Researcher: The target is a DinB family protein from Streptomyces varsoviensis: MAELPARCRGLLAGHTGYERHPDLGWTPAGYVSHITDNLRNWAERLAGARLSGAVDVPGYDPDLVAEGRSYNRIAPAAALWSLERAADAWASSVTAALDAGTVLRHAERGAQRAEDVARNNAHDGHHHLWDIQRILRYAGRPKV

The starting nanobody, numbered sequentially, is: EVQLVESGGGLVQAGGSLRLSCVASGIIMDLDFAAWYRQPPGNERDWVATITGGRTSYADSVKGRFTVSRDNAKNTLYLQMNSLEPEDTATYYCWDFDNNIWGQGTLVTVSS

Here is the predicted structure of the unmutated complex.
């Protein structure tokens, strides 16, 4: 998770960040923003469970969030800036939750330990790095 | 078996130069989309430079000092590092986009 900002900076380097792939719903900057929002959301959820016992968490609709935040129009520099902030907040929250043995109840996944949340977020982040790579390969890789 | 092997690291005085190499084996690599990352002691891996279809891009901290290049006949990616500073001390890794693989790294130490 701590390496995601550096990975996204490296991937977007030399690209507009607004490229599109016909099978994917967002630009590279949009996927960076999705990773950001997921990390913020889970950082808050773990903090709420640890600090106040707010252990019941719903699912959320990433397409609705993407629409409301205009993922396909976000400036890539702003998306990368935001990701770094969210990664820091996530690292702080997950460390505290792990130390406290924090548990959540997810509406669809059931009981979730802080370790389970951390594993799922790492998988989600790496999956979306792969989405960004797919877009950039499609849109801009010159022929040799 | 697919492997990337970095080399050329070592100890150098501030202001000096090194050239790192990354040799791919076990596959044919076109190196059209590859990168250098570095991991300073006690820190996470950070991006250094990318080559994408002949275009090159650099982190602000290395612009004007580092140059990425490739030799497709030798299946090799290079990082020329000039005007080295103590802050450049790190283990340097190459990364291949197509196979999503990393090398083992080569240590660069820049002394004052």
């Amino acid at each position: 998770m701590a390496e995601l900002p550096a990975r996204c900076r490296g991937l977007l380097a030399g690209h507009t960040g607004y490229e599109r792939h016909p099978d994917l719903g967002w630009t590279p900057a949009g996927y960076v923003s999705h990773i950001t929002d997921n990390l913020r959301n889970w950082a808050e959820r773990l903090a709420g469970a640890r600090l106040s016992g707010a252990v019941d968490v719903p699912g959320y609709d990433p397409d609705l969030v993407a629409e409301g935040r205009s993922y396909n129009r976000i400036a890539p520099a702003a998306a990368l800036w935001s990701l770094e902030r969210a990664a820091d907040a996530w690292a702080s929250s997950v460390t505290a939750a792990l130390d406290a043995g924090t548990v959540l109840r997810h509406a669809e996944r059931g009981a979730q330990r802080a370790e389970d949340v951390a594993r799922n977020n790492a998988h989600d982040g790496h999956h979306h790095l792969w989405d960004i790579q797919r877009i950039l390969r499609y849109a801009g890789r010159p022929k040799v | 078996e697919v492997q990337l092997v970095e080399s050329g690291g070592g100890l150098v005085q501030a202001g000096g130069s090194l050239r790192l190499s990354c040799v791919a084996s076990g596959i044919i690599m076109d190196l059209d989309f590859a990168a250098w990352y570095r991991q300073p002691p006690g820190n996470e891996r950070d991006w250094v430079a990318t080559i994408t279809g002949g275009r090159t891009s650099y982190a602000d901290s290395v612009k004007g000092r580092f140059t990425v290049s490739r030799d497709n006949a030798k299946n090799t990616l290079y990082l020329q590092m000039n005007s080295l500073e103590p802050e450049d001390t790190a283990t340097y890794y190459c990364w291949d986009f197509d196979n999503n693989i990393w090398g083992q790294g080569t240590l660069v130490t820049v002394s004052s």

Modeller: Every structure and binding outcome here is predicted, not measured.

Researcher: The first design is D32F/R55S/D98R. Binder Asp98 forms salt bridges with target Arg137 and Arg141, while Asp32 grazes target Arg141 and Arg55 target Gly14. Would it be preferred over our template, the starting nanobody?

Modeller: No, the template is predicted to bind better. No reliable pose emerges, plausibly because Arg98 brings positive charge against two target arginines.

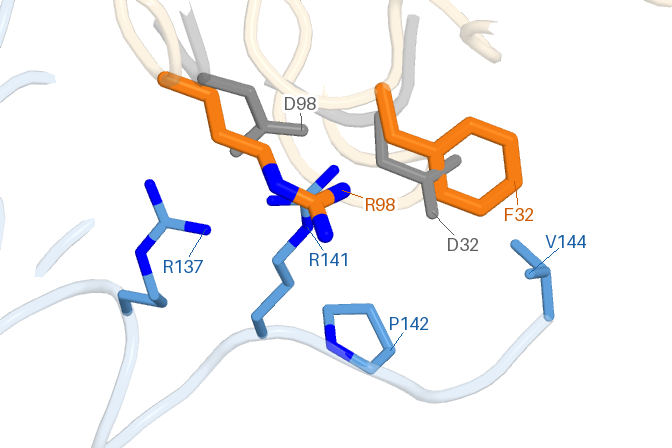
D98R/D32F overlaid on the template's pose, with old side chains gray, new ones orange, and target residues, including Arg137 and Arg141, blue. In every panel, a dashed line is a polar contact in that particular model; the text counts only contacts that most of the models share.

Researcher: In D32Y/F33E/W95E, the outgoing Trp95 rests against target Leu11 and Gln133, and Phe33 brushes target His15 and Arg141. Is binding poorer, as my colleague thinks?

Modeller: Yes, the prediction agrees, and the pose is uncertain. A carboxylate may sit badly beside that leucine.

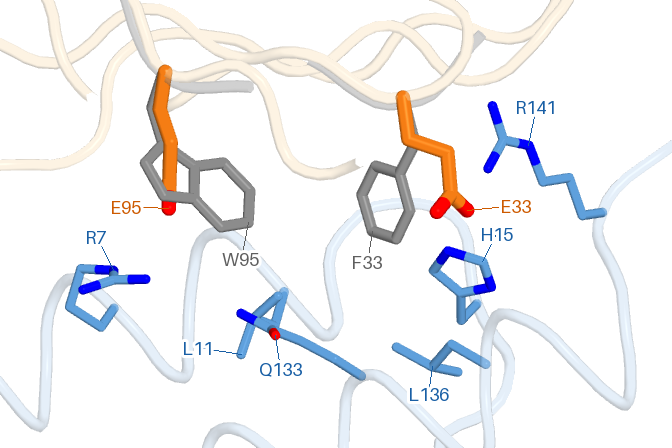
F33E/W95E overlaid on the template's pose near target Leu11, His15 and Gln133.

Researcher: D30E/S57I/W95I also changes Asp30, paired with target Arg141, and Ser57, which touches target Ala13 and hydrogen-bonds to Gly14's backbone. Does it improve binding?

Modeller: No, predicted binding worsens, with no dependable pose. Isoleucine cannot supply serine's hydroxyl or tryptophan's broad face, and either could matter.

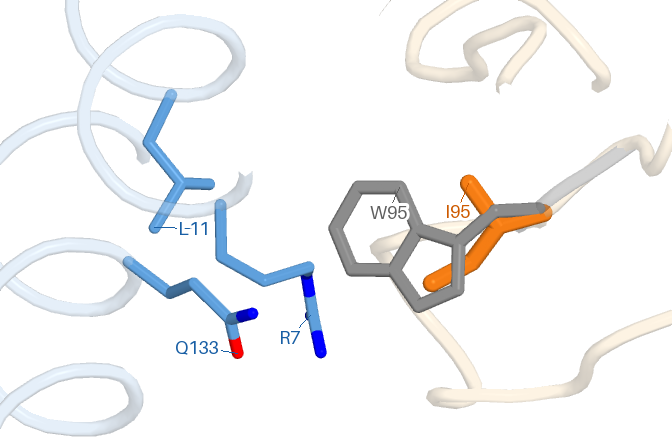
W95I overlaid on the template's pose near target Arg7, Leu11 and Gln133.

Researcher: D32Y/R55Y/F97S alters two marginal contacts and Phe97, which lies against target Gln133 and Arg137. Is binding gained or reduced?

Modeller: Reduced, in the model. The placement is unclear, but serine probably leaves the ring's space unfilled.

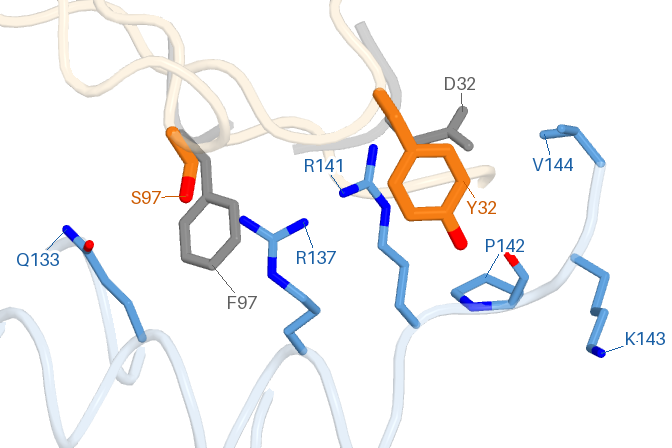
F97S/D32Y overlaid on the template's pose near target Gln133, Arg137 and Arg141.

Researcher: D30N/R55A/F97L replaces that same ring and an acid paired with target Arg141. What's the effect?

Modeller: Negative, by prediction. Without a trustworthy pose, lost charge and reduced packing are only suspects.

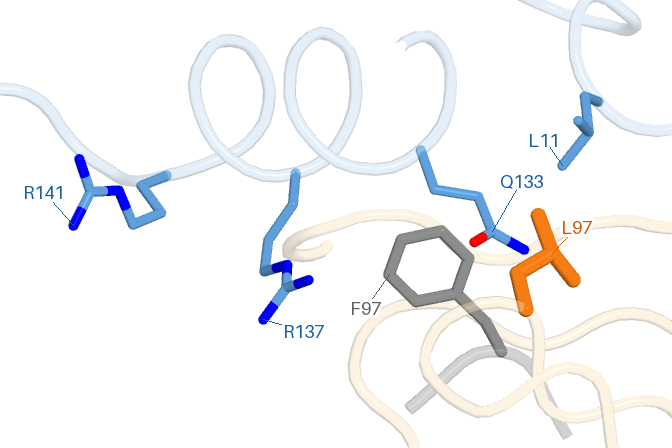
F97L with target Leu11, Gln133, Arg137 and Arg141.

Researcher: W95Y/N100A replaces the tryptophan on target Leu11 and Gln133, and an asparagine skimming target Arg7 and Gln133. Should we consider it a downgrade?

Modeller: No, a predicted upgrade, and it becomes the template. Binder Tyr95 hydrogen-bonds to target Arg7, and the pose shifts: binder Phe33 settles against target Leu11, Gln133 and Leu136, while binder Glu44 leaves target Ala2. The added hydrophobic packing may explain the gain, though neither edit is isolated.

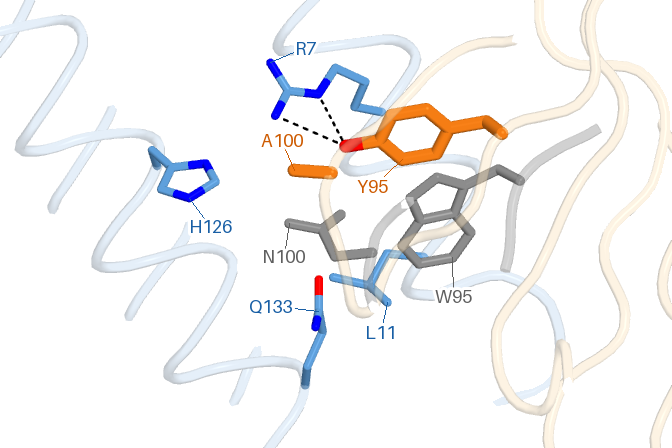
W95Y/N100A with target Arg7, Leu11, His126 and Gln133.

Researcher: Next is R55I/Y95W/A100D. Binder Arg55 now hydrogen-bonds to target Gly14 and His15, Tyr95 holds target Arg7, and Ala100 has no lasting partner. Would this design be preferred?

Modeller: No, the template is predicted to bind far better. The pose is unresolved; losing hydrogen bonds at two positions may be responsible.

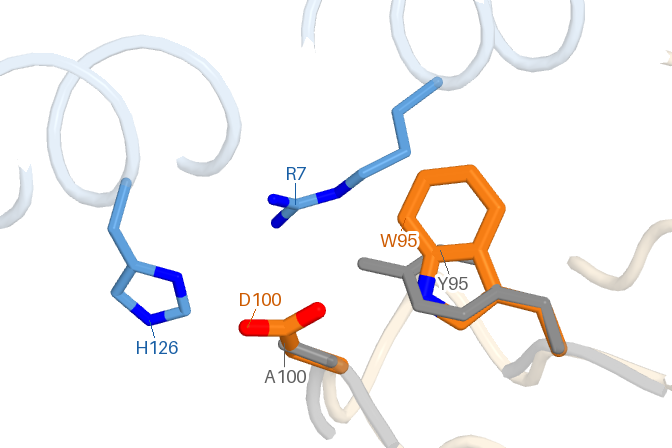
Y95W/A100D overlaid on the template's pose near target Arg7 and His126.

Researcher: R55E/S57L changes two residues bonded to target Gly14's backbone. Is my colleague right to expect poorer binding?

Modeller: Yes, far poorer in the prediction, with no convincing pose. Neither new side chain ordinarily donates hydrogen bonds, which this target loop may need.

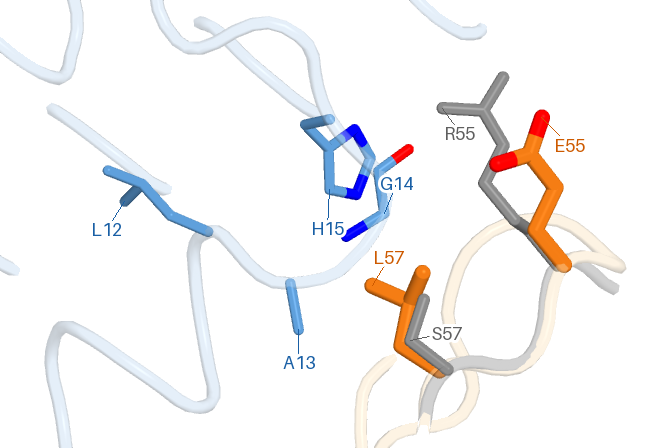
S57L/R55E overlaid on the template's pose near target Ala13, Gly14 and His15.

Researcher: S57E/F97Y replaces that serine and Phe97, now against target Gly10 and Leu11, its backbone bonded to Gln133. Does it improve binding?

Modeller: No, modelled binding is much worse, and the placement is doubtful. Glutamate may crowd the loop, or tyrosine's hydroxyl may be costly to bury.

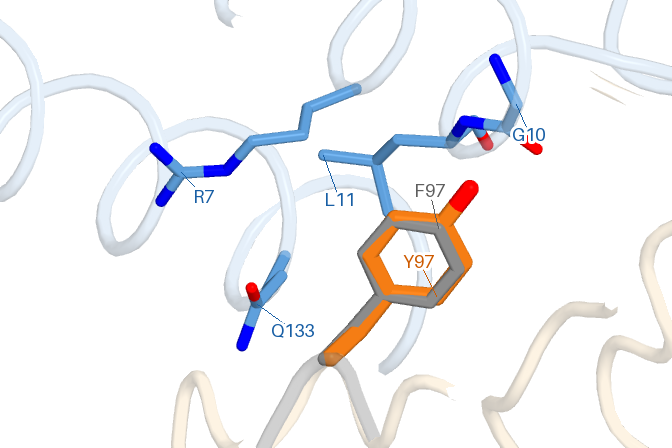
F97Y overlaid on the template's pose near target Gly10, Leu11 and Gln133.

Researcher: R55F/D98Y/A100L changes the loop-binding arginine, the aspartate paired with target Arg137, and the idle alanine. Is binding gained or reduced?

Modeller: Sharply reduced, by prediction. No clear pose forms, perhaps because a salt bridge and the arginine's hydrogen bonds disappear together.

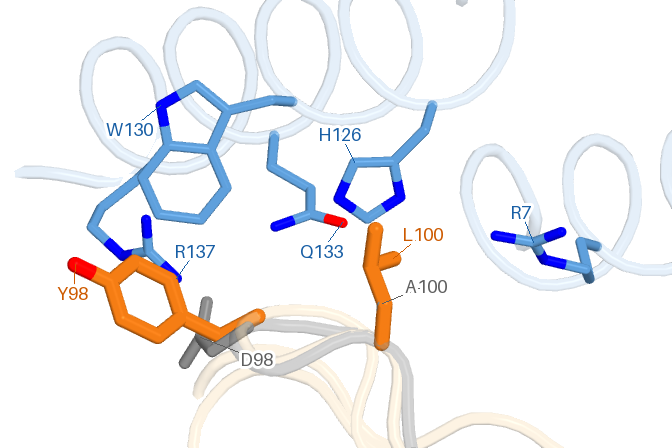
D98Y/A100L overlaid on the template's pose near target Arg7, Trp130 and Arg137.

Researcher: In G53V/Y95W/A100N, only the outgoing Tyr95 has a steady partner, target Arg7. What's the effect?

Modeller: Negative, as computed. Binder Val53 meets target His15 and Gly140, while Trp95 leans on target Arg7 and Asn100 hydrogen-bonds to it. Binder Phe97 loses target Gly10, but other contacts appear, so the contacts don't readily explain the decline.

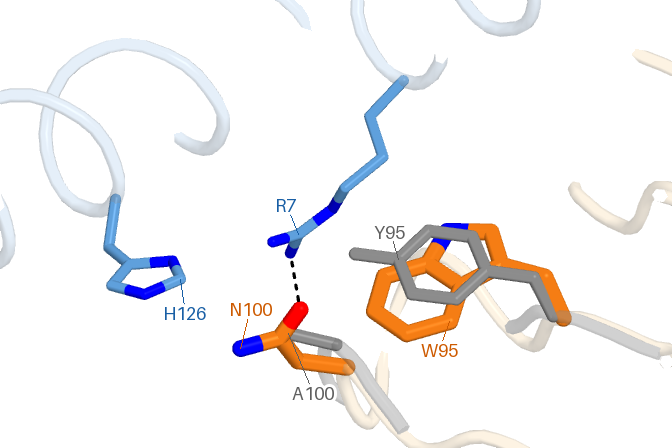
A100N/Y95W with target Arg7 and His126.

Researcher: F33V/F97H/A100R replaces two rings on target Leu11, with binder Phe33 also covering target Gln133, Leu136 and Arg137. Is it a downgrade?

Modeller: Yes, a large predicted downgrade, without a credible pose. Hydrophobic coverage probably shrinks, and binder Arg100 may repel target Arg7.

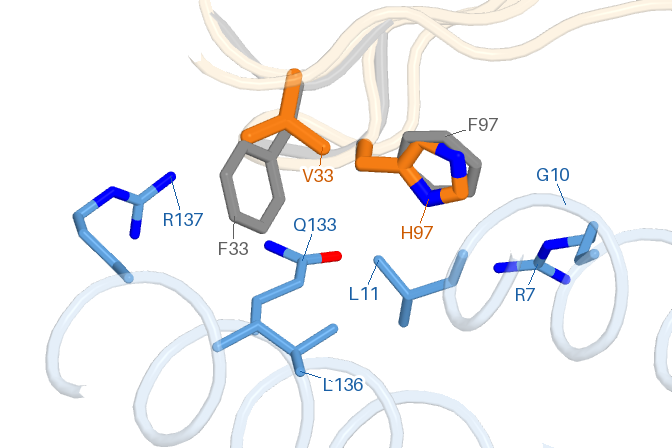
F97H/F33V overlaid on the template's pose near target Leu11, Gln133 and Leu136.

Researcher: M29L/G53M/A100D changes three residues lacking stable target contacts. Would it be preferred over the template?

Modeller: Yes, it is predicted to bind better and becomes the template. Binder Asp100 forms a salt bridge with target Arg7 and a hydrogen bond with His126. Binder Met53 lies against target Arg137 and Gly140, while Leu29 stays unengaged. Charge pairing and added packing could both contribute, although Asp100 is not enough in R55I/Y95W/A100D.

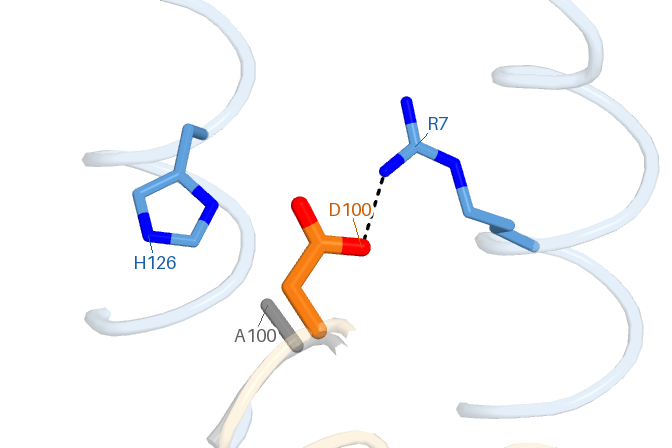
A100D with target Arg7 and His126.

Researcher: In R55G/Y95W/D100N, the outgoing Tyr95 and Asp100 both engage target Arg7, while Arg55 now only grazes target Gly14 and His15. Does it bind more poorly, as my colleague suspects?

Modeller: Yes, much more poorly in the model, with no reliable pose. Neutral asparagine cannot keep the salt bridge, which is one possible cause.

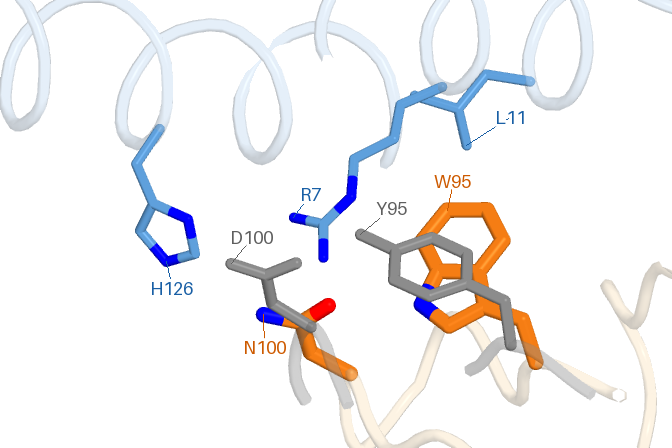
D100N/Y95W with target Arg7, Leu11 and His126.

Researcher: Consider S57L/F97Y/D98P. Binder Ser57 touches target Ala13, Phe97 contacts target Arg7, Gly10, Leu11 and Gln133, and Asp98 holds target Gln133 and Arg137. Does binding improve?

Modeller: No, it is predicted to be far worse, and the pose is unsettled. Proline removes the charge and constrains the backbone, possibly distorting CDR3.

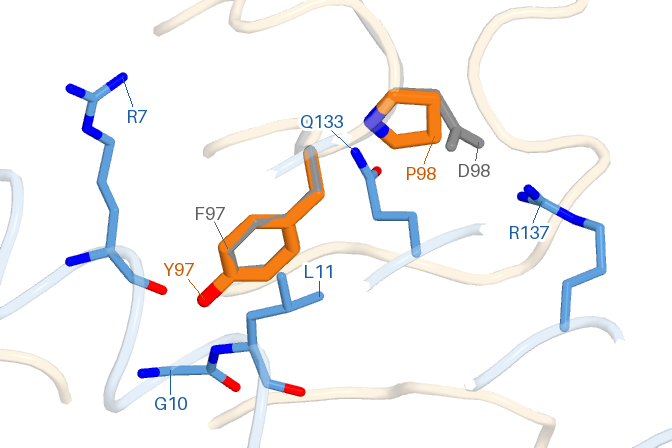
F97Y/D98P overlaid on the template's pose near target Leu11, Gln133 and Arg137.

Researcher: T56P/Y95W changes a threonine without a steady partner and the tyrosine resting on target Arg7. Is binding gained or reduced?

Modeller: Greatly reduced, by prediction. There is no dependable pose, and the old contacts offer little explanation.

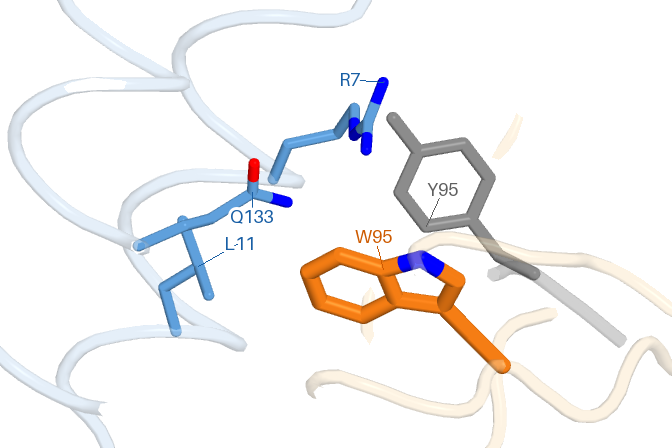
Y95W with target Arg7, Leu11 and Gln133.

Researcher: I28T/T56P/Y95W repeats that pair and changes binder Ile28, which also lacks a steady partner. What's the effect?

Modeller: Positive, as predicted, so these edits are kept. Binder Trp95 rests on target Arg7. Binder Asp30 and Asp32 gain salt bridges to target Arg137 and Arg141 respectively, while binder Phe33 loses some packing. Only I28T separates this from the previous design, yet neither Thr28 nor Pro56 holds the target. Its effect may be indirect, through the shape of CDR1.

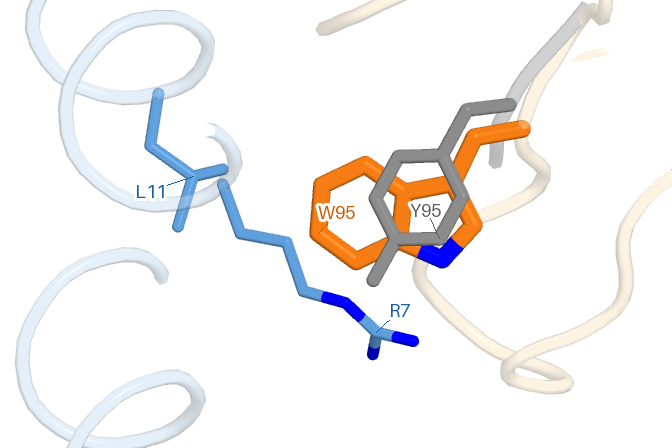
Y95W with target Arg7 and Leu11.

Researcher: Which design is best overall?

Modeller: That last one: EVQLVESGGGLVQAGGSLRLSCVASGITLDLDFAAWYRQPPGNERDWVATITMGRPSYADSVKGRFTVSRDNAKNTLYLQMNSLEPEDTATYYCWDFDNDIWGQGTLVTVSS

It carries I28T/M29L/G53M/T56P/N100D, with Trp95 restored. It is predicted to bind far better than the start, with moderate confidence in the interface.

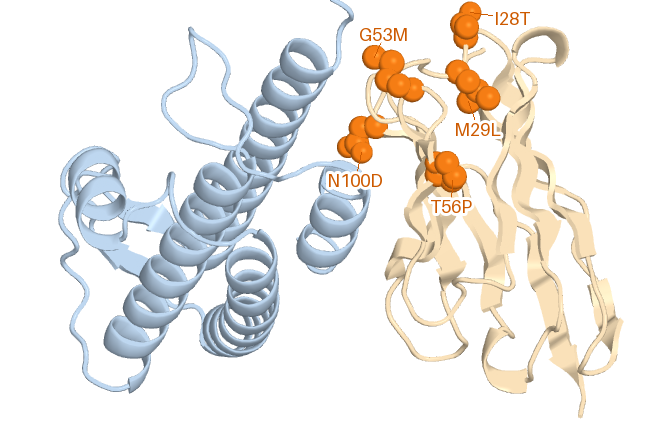
The final complex, with the target pale blue, the binder pale orange, and side chains differing from the start as orange spheres.

Researcher: What does this target want from a binder?

Modeller: The predictions favor acids facing its arginines: binder Asp30, Asp32 and Asp98 around target Arg137 and Arg141, Asp100 at target Arg7, and Asp46 at target Arg9. They also favor aromatic packing, with binder Phe33 and Phe97 on target Leu11, and framework Tyr37, Trp47 and Trp102 along the target's Ala6 to Ala13 stretch. Binder position 95 takes tyrosine or tryptophan, depending on context. Small hydroxyl residues, binder Thr50 and Ser57, suit the target backbone at Gly10 and Gly14.

They disfavor designs that remove the acid at binder position 98 or 100, replace either phenylalanine, or enlarge Ser57. Those edits always come with others, so their individual costs remain inferences.